# Side-chain swaps in a minibinder against a VOC family protein

The target is a VOC family protein from the Terrabacteria group; the sequence used may be just one domain of it.

Target sequence: MPQLQPYLGFNGKCQEAMTFYQACLGGTLDLMTVAQSPVAAQLPAEMQERVLHGSLVSGDLTLLASDMSQDIGRSQSVSLMVQCGSAEEAHATFAKLAEGGGTVTQPLGLSFWGSTFGHLTDRYGIHWLLNAEAPQAD

The starting design is an 80-residue helical minibinder: GPSREERREDFRRALAAKIEEVREKVDAAEAADDEESSEDLRNALFKLLRFFAHQLSQGFEAGDEQVEELLELIRRVFRQ

Computed backbone of the complex, before any changes:
């Protein structure tokens, strides 16, 4: 069964951003910089800290990323949806993602369809939707 | 689906093809003495390096020959 995993491009900010996402989402972060790779000696000194490949795995969530692109603009039509297990988790995660210069576009709160929902753009320009279903009352 | 060894061999073939594609672009740019193509060459090289790094992250090593080919292309693109 194929799986879909976001692959985020950063122009030099990948290590910083993925470390931030680890703090927000938890999980295991794995980064390979140019310096840590077999091609380090032949790339310019200013590229040595660039990330060739990065992954963050937190439960069922996987984010992939790199600094190996020069033409990255941010799409306004793509948002990453995080389905949280509770409203408490959604509030905690939303607050963390908004830290350090994020822009809240829809505050996290009760939606007309009954879930806890919110929308933000984080300090790196990534668009996030957080959602938590109402708990079963039985 | 394909076995791990089949996937490793498929990755090696794909890497070889991508290396050759970039080599052809570098050869053409050098033959034309076209300094204005350097950004395009760097973008092509970066796509190749992302594919390479993805292979490594999956545990599939490139052979020494392929790594040397990558190192040669990097030297030519960055003129080192």
């Amino acid at each position: 069964m194929p799986q879909l995993q976001p692959y985020l491009g950063f122009n030099g900010k990948c290590q910083e951003a993925m470390t931030f996402y680890q703090a927000c989402l938890g999980g295991t972060l794995d980064l390979m910089t140019v310096a840590q790779s077999p091609v380090a000696a032949q790339l310019p000194a200013e590229m040595q800290e660039r990330v060739l490949h990065g992954s963050l795995v937190s439960g069922d969530l996987t984010l992939l990323a790199s600094d190996m692109s020069q033409d990255i603009g941010r799409s306004q039509s793509v948002s990453l949806m995080v389905q949280c297990g509770s409203a408490e988790e959604a509030h905690a995660t939303f607050a963390k993602l908004a830290e350090g210069g994020g822009t809240v576009t829809q505050p996290l709160g009760l939606s007309f369809w009954g879930s806890t929902f919110g929308h933000l753009t984080d300090r790196y320009g990534i668009h996030w939707l957080l959602n938590a279903e109402a708990p079963q009352a039985d | 689906g394909p076995s791990r060894e089949e996937r490793r061999e498929d990755f090696r073939r794909a890497l070889a093809a991508k290396i050759e594609e970039v080599r052809e672009k570098v050869d053409a740019a050098e033959a034309a003495d076209d300094e204005e193509s350097s950004e395009d060459l760097r973008n092509a090289l970066f796509k190749l390096l992302r594919f390479f790094a993805h292979q490594l992250s999956q545990g599939f090593e490139a052979g020494d020959e392929q790594v040397e080919e990558l190192l040669e292309l990097i030297r030519r693109v960055f003129r080192q």

The target's site includes a stretch of loop and helix from Ser37 to Met47, strand residues such as Met32, Leu52 and His53, and a loop from Met68 to Gln70. The binder meets it with helices 2 and 3. All structures and outcomes here are computed, and none has been checked by experiment. Each trial applies its swaps to the incumbent, the best design so far.

## Trial 1: L71K

Binder Leu71, in helix 3, rests against the target's Val39 and Gln42. With lysine there, the design is predicted to bind much more tightly and becomes the incumbent. Lys71 keeps only the Gln42 contact. A long side chain with a charged tip may suit this polar neighbor better than leucine, though the contacts alone do not explain so large a gain.

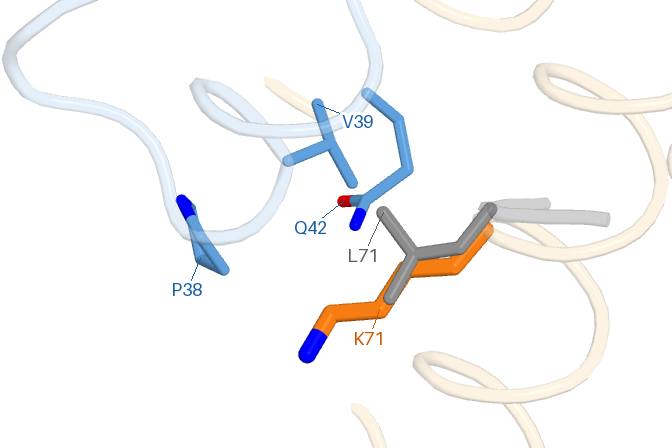
L71K near target Pro38, Val39 and Gln42, with the old side chain gray, the new one orange and target residues blue. Dashes in these pictures mark polar contacts in a single prediction; the text follows the consensus of the predictions, so the two can differ.

## Trial 2: L41A, H54Y, V67L

Binder Leu41 has no steady target contact, His54 hydrogen-bonds to target His53, and Val67 grazes target Pro38. The modelled interaction gets stronger, and all three swaps carry forward. Tyr54 lies against target His53 without the hydrogen bond, and binder Arg50 loses its bond to the target's Met68 backbone. The longer Leu67 now packs against Pro38, a plausible but unisolated source of the gain.

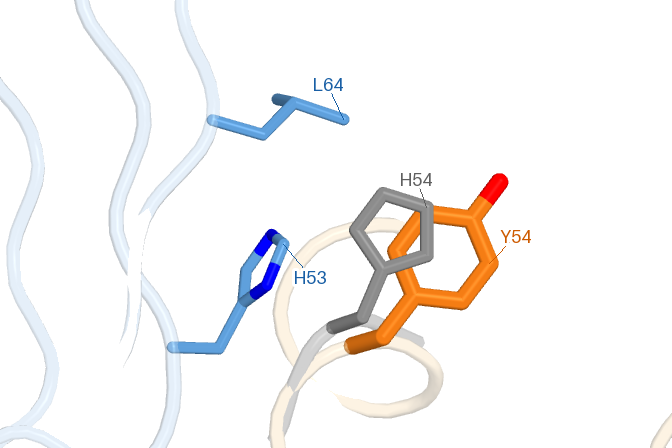
H54Y with target His53 and Leu64.

## Trial 3: E39S, N43D, A53G

In helix 2, Glu39 has no steady partner, Asn43 touches target Gln70, and Ala53 touches target Leu52. Predicted affinity is about the same, so the incumbent stays. The binder's Ser39 backbone hydrogen-bonds to Gln70, Asp43 keeps that neighbor, and Gly53 only brushes target Met32, Leu52 and His53. Small gains and losses may cancel.

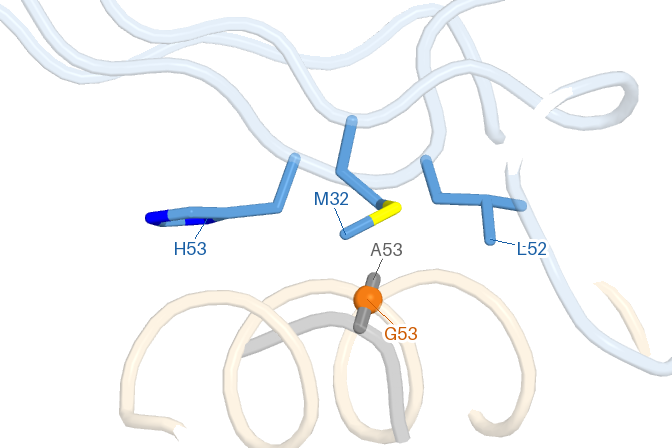
A53G with target Met32, Leu52 and His53.

## Trial 4: L56R

Binder Leu56 sits against target Met32 and Pro38. Arginine is computed to be roughly neutral and is not kept. It touches the same pair, probably because its hydrocarbon stem can stand in for leucine.

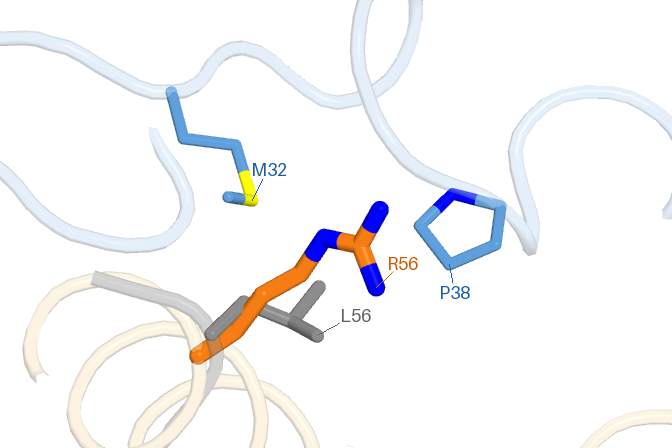
L56R with target Met32 and Pro38.

## Trial 5: Y54L, I74V, F78H

Binder Tyr54 touches target His53, Ile74 covers target Val39, Gln42 and Leu43, and Phe78 meets target Leu43, Pro44 and Met47. The variant is predicted to bind more weakly and is dropped. Leu54 retains its partner, but Val74 no longer reaches Val39 and His78 misses Met47. Smaller side chains probably cover this largely nonpolar patch less well.

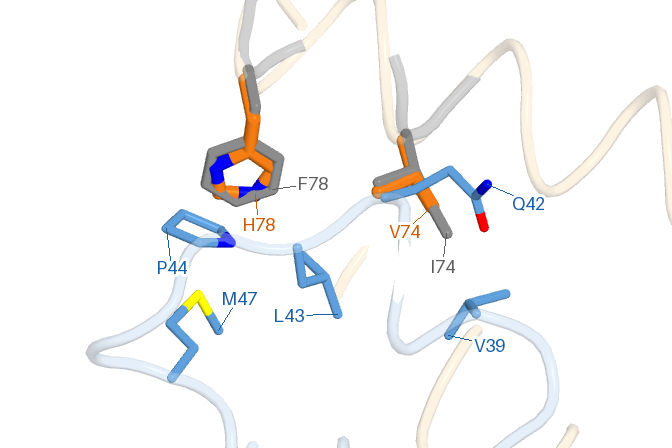
F78H and I74V with target Val39, Gln42, Leu43, Pro44 and Met47.

## Trial 6: N43R, F46I, K71F, F78L

Binder Asn43 contacts target Gln70, Phe46 target Met47 and Met68, Lys71 target Gln42, and Phe78 target Leu43, Pro44 and Met47. These swaps are expected to reduce affinity sharply and are discarded. Arg43 keeps Gln70 and Phe71 adds Pro38 and Val39, while Ile46 and Leu78 both lose Met47. Removing two rings from around that methionine, or giving up the lysine, could be responsible.

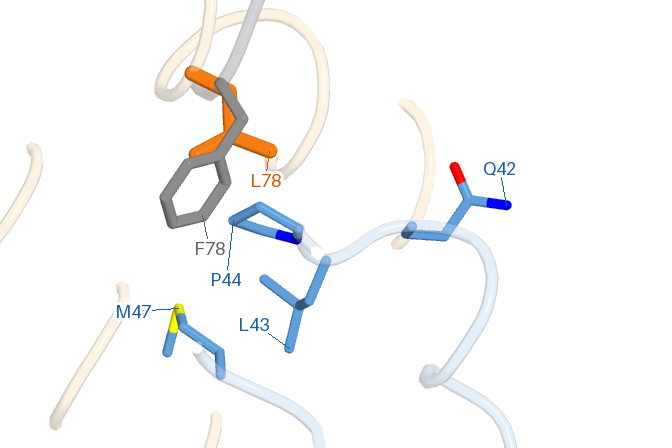
F78L with target Gln42, Leu43, Pro44 and Met47.

## Trial 7: N43D, Y54H, Q55H, E65D

Binder Asn43 and Tyr54 touch target Gln70 and His53, respectively; Gln55 and Glu65 have no steady partners. The modelled interaction is essentially unchanged, and the incumbent stands. Asp43 just grazes Gln70, the swaps at 55 and 65 add no contacts, and His54 regains its hydrogen bond to target His53. This hints that tyrosine was not essential to the gain in trial 2.

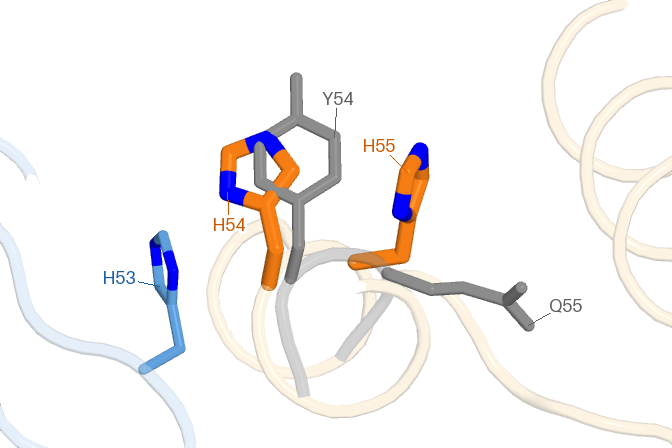
Y54H and Q55H with target His53.

## Trial 8: R50Y, F52Y, L56F, S57Y

Along helix 2, Arg50 meets target Tyr7 and Ser66, Phe52 target Pro38, and Leu56 target Met32 and Pro38, while Ser57 brushes target His53. The set is computed to be strongly unfavorable and is rejected. All those contacts survive, and Tyr57 adds target Asp30, so the contacts do not explain the drop. Crowding by rigid rings is one possibility; losing the arginine's charge is another.

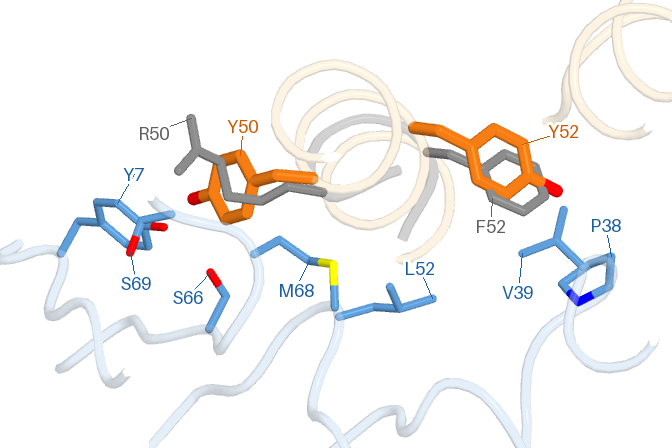
R50Y and F52Y with target residues including Tyr7, Pro38, Ser66 and Met68.

## Trial 9: N43D, A53G, E72D, F78Y

Binder Asn43 touches target Gln70, Ala53 target Leu52, and Phe78 target Leu43, Pro44 and Met47; Glu72 has no steady partner. Together the swaps are expected to enhance affinity, and this design becomes the incumbent. Asp43 and Gly53 make only light contacts, Asp72 makes none, and binder Leu56 gains target Ser37. Tyr78 keeps Leu43 and Pro44 but loses Met47, so that contact appears dispensable at position 78.

N43D and A53G were part of a neutral set in trial 3, which makes tyrosine, a large ring with a polar tip, a candidate for the gain. No variant isolates it.

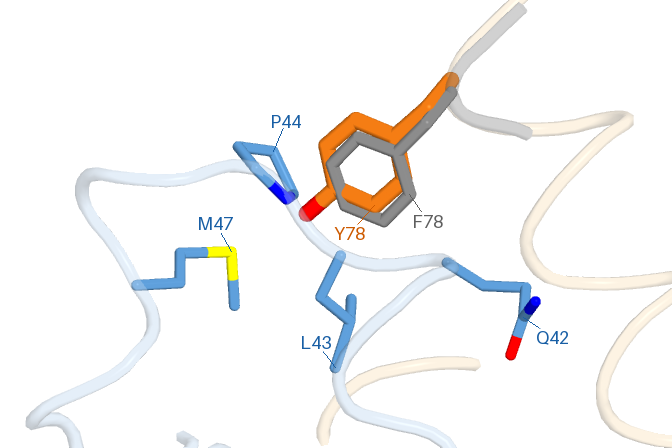
F78Y with target Gln42, Leu43, Pro44 and Met47.

## Trial 10: R4F, K18R, E39S, F52Y

Arg4 and Lys18, in helix 1, make no steady target contact. In the incumbent, the Glu39 backbone hydrogen-bonds to target Gln70, and Phe52 rests on target Pro38. Predicted binding hardly moves, and nothing is kept. The helix 1 swaps add no contacts, Ser39 only skims Gln70, and Tyr52 adds target Val39. Its apparent tolerance here suggests that F52Y was not the main problem in trial 8.

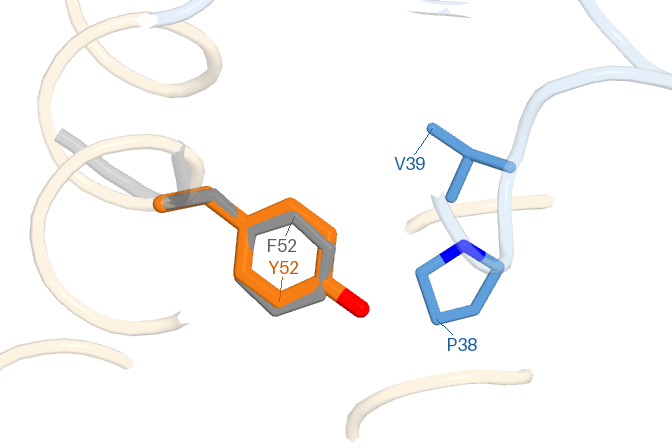
F52Y with target Pro38 and Val39.

## Trial 11: R42M

Binder Arg42 lies against target Gln70. Methionine leaves predicted affinity much as it was, and the incumbent remains. The contact persists, suggesting that it relies on a long side chain more than on charge.

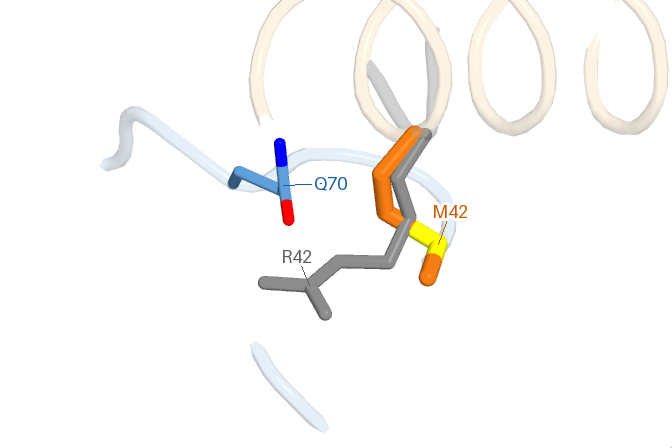
R42M with target Gln70.

## Trial 12: R42T, D43S, F46T, L49R

Binder Arg42 and, lightly, Asp43 touch target Gln70. Phe46 spans target Met47, Met68, Ser69 and Gln70, and Leu49 meets target Leu43 and Met68. The modelled interaction gets far weaker, and the variant is dropped. It has no reliably predicted placement, so new contacts cannot be read. Shrinking the phenylalanine and putting a charge among nonpolar residues plausibly disrupts the center of the interface.

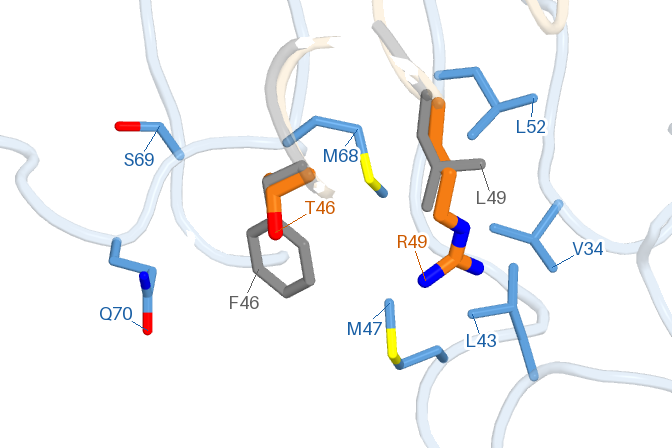
L49R and F46T, laid onto the earlier design's pose, with target residues including Leu43, Met47, Met68 and Gln70.

## Trial 13: G53S, L67S, K71R

Binder Gly53 brushes target Met32, Leu52 and His53, Leu67 touches target Pro38, and Lys71 touches target Gln42. This design is predicted to bind much more weakly and is set aside. Ser53 presses on Leu52 and Arg71 stays with Gln42, but Ser67 has no steady partner and binder Leu56 loses target Ser37. Lost cover on Pro38, or a hydroxyl against nonpolar Leu52, could explain the decline.

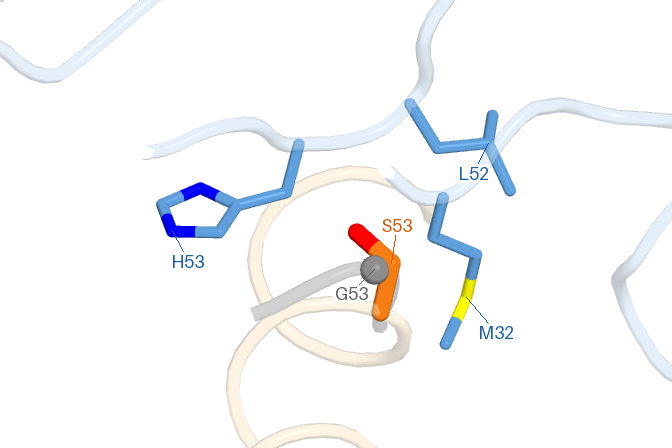
G53S with target Met32, Leu52 and His53.

## Trial 14: K18R

Binder Lys18 has no steady contact with the target. Arginine makes no appreciable difference to predicted binding and is not adopted. It also lies away from the interface and carries the same charge.

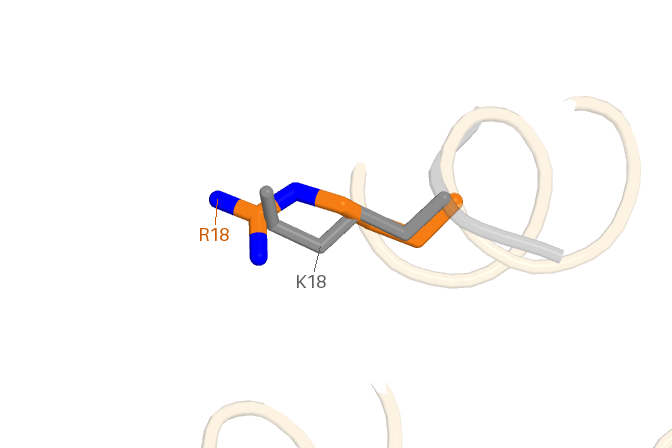
K18R, with no target residue close enough to be drawn.

## Trial 15: K71R

Binder Lys71 packs against target Gln42. On its own, arginine is computed to be about neutral, so lysine stays. Arg71 adds hydrogen bonds to Gln42 and the target's Pro38 backbone, perhaps offset by the cost of displacing water. The loss in trial 13 therefore probably comes from one or both serines.

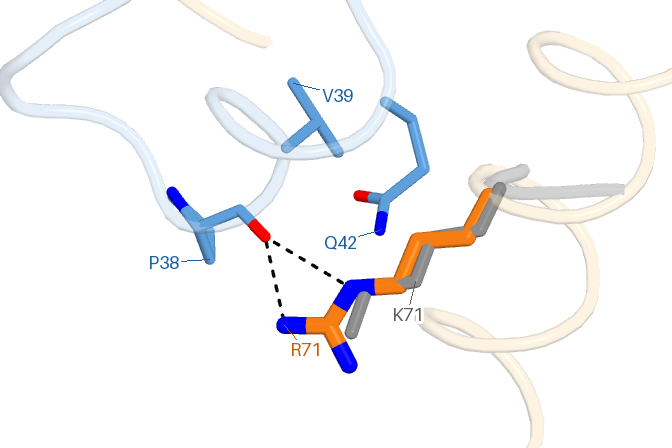
K71R with target Pro38, Val39 and Gln42.

## Trial 16: E39V, F52M, K71F

The binder's Glu39 backbone bonds to target Gln70, Phe52 touches target Pro38, and Lys71 touches target Gln42. The combination is expected to reduce affinity and is not kept. Binder Val39 only grazes Gln70, Met52 shifts from Pro38 to target Val39, and Phe71 touches both that valine and Gln42. As in trial 6, a nonpolar residue at 71 accompanies a decline, consistent with trial 1, though the other swaps may contribute.

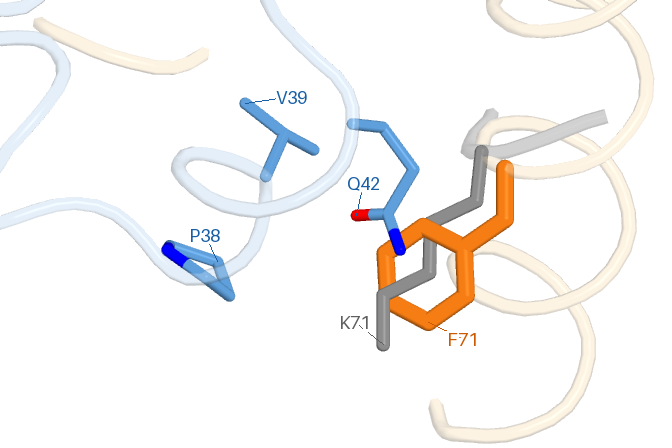
K71F with target Pro38, Val39 and Gln42.

## Trial 17: L56M, S57M, L70Y, I74N

Binder Leu56 touches target Met32, Ser37 and Pro38, and Ser57 skims target Asp30, Met32 and His53. Leu70 rests on target Val39, and Ile74 on target Val39, Gln42 and Leu43. Predicted binding becomes far weaker, so the incumbent holds. Met56 loses Ser37, Met57 packs more closely, Tyr70 keeps Val39, and Asn74 loses Gln42. Binder Phe46 also slips off target Met47. A polar amide against valine and leucine is a likely cost, as is added bulk at 57 and 70.

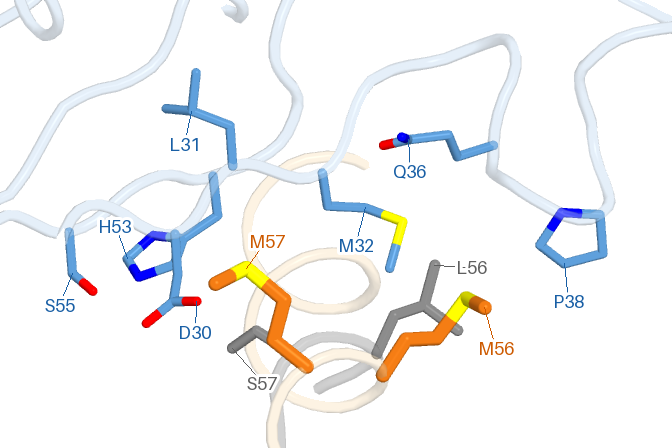
L56M and S57M with target residues including Asp30, Met32, Pro38 and His53.

## Trial 18: D43L, K71E, I74N

Binder Asp43 grazes target Gln70, Lys71 meets target Gln42, and Ile74 covers target Val39, Gln42 and Leu43. The swaps are computed to be highly unfavorable and are discarded. Binder Leu43 still only grazes Gln70, Glu71 adds target Ala41, and Asn74 hydrogen-bonds to the Val39 backbone. Binder Leu49 loses target Leu43, and Leu70 loses Val39. The new bond probably cannot repay the disturbed nonpolar packing, and reversing the charge at 71 may add to the loss.

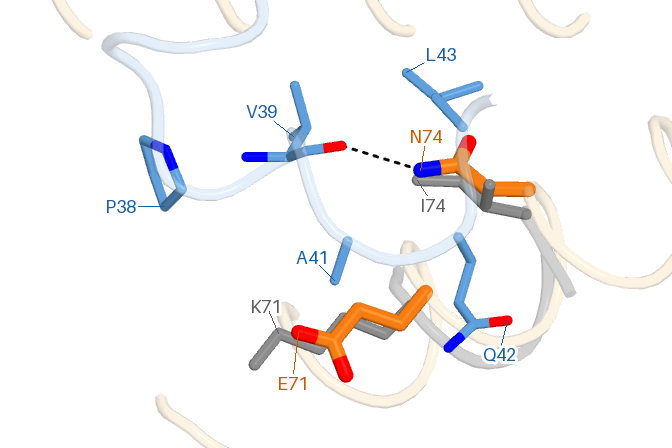
I74N and K71E with target Pro38, Val39, Ala41, Gln42 and Leu43.

## The final design

The best design is the one from trial 9, carrying L41A, N43D, A53G, H54Y, V67L, L71K, E72D and F78Y. It is predicted to bind much more tightly than the start, with a confidently modelled interface.

Final sequence: GPSREERREDFRRALAAKIEEVREKVDAAEAADDEESSEDARDALFKLLRFFGYQLSQGFEAGDEQLEELKDLIRRVYRQ

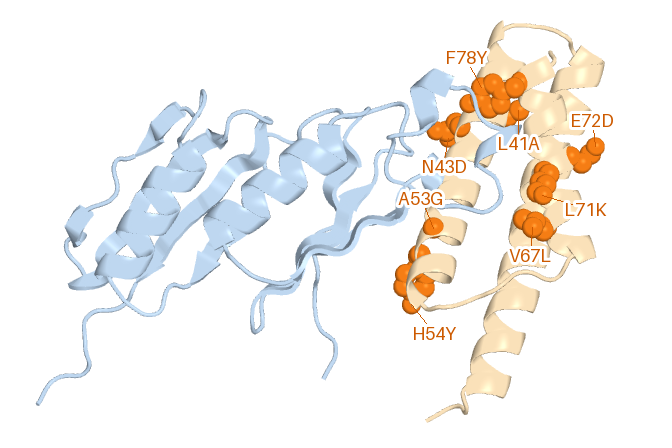
The final complex, with the target pale blue, the binder pale orange and side chains that differ from the start as orange spheres.

## What this target wants from a binder

The predictions favor a nonpolar center. Binder Phe46 and Leu49 cover the target's Leu43, Met47 and Met68; Phe52, Leu56, Leu67 and Leu70 surround target Pro38 and Val39; and Ile74 and Tyr78 meet the stretch from target Val39 to Pro44. Large rings appear preferred at binder positions 46 and 78, aliphatic side chains at 49, 67 and 74, and glycine or alanine at 53. These preferences are inferred from grouped swaps.

The clearest single lesson is a long, positively charged side chain at binder position 71, beside target Gln42: lysine is predicted to be much better than leucine, and arginine about equal to lysine. Binder positions 42 and 56 tolerate the other long side chains tried.

The predictions argue against small or polar replacements in the nonpolar center, a nonpolar or acidic residue at 71, and loading helix 2 with several new rings at once. Extra contacts or hydrogen bonds do not by themselves improve predicted affinity.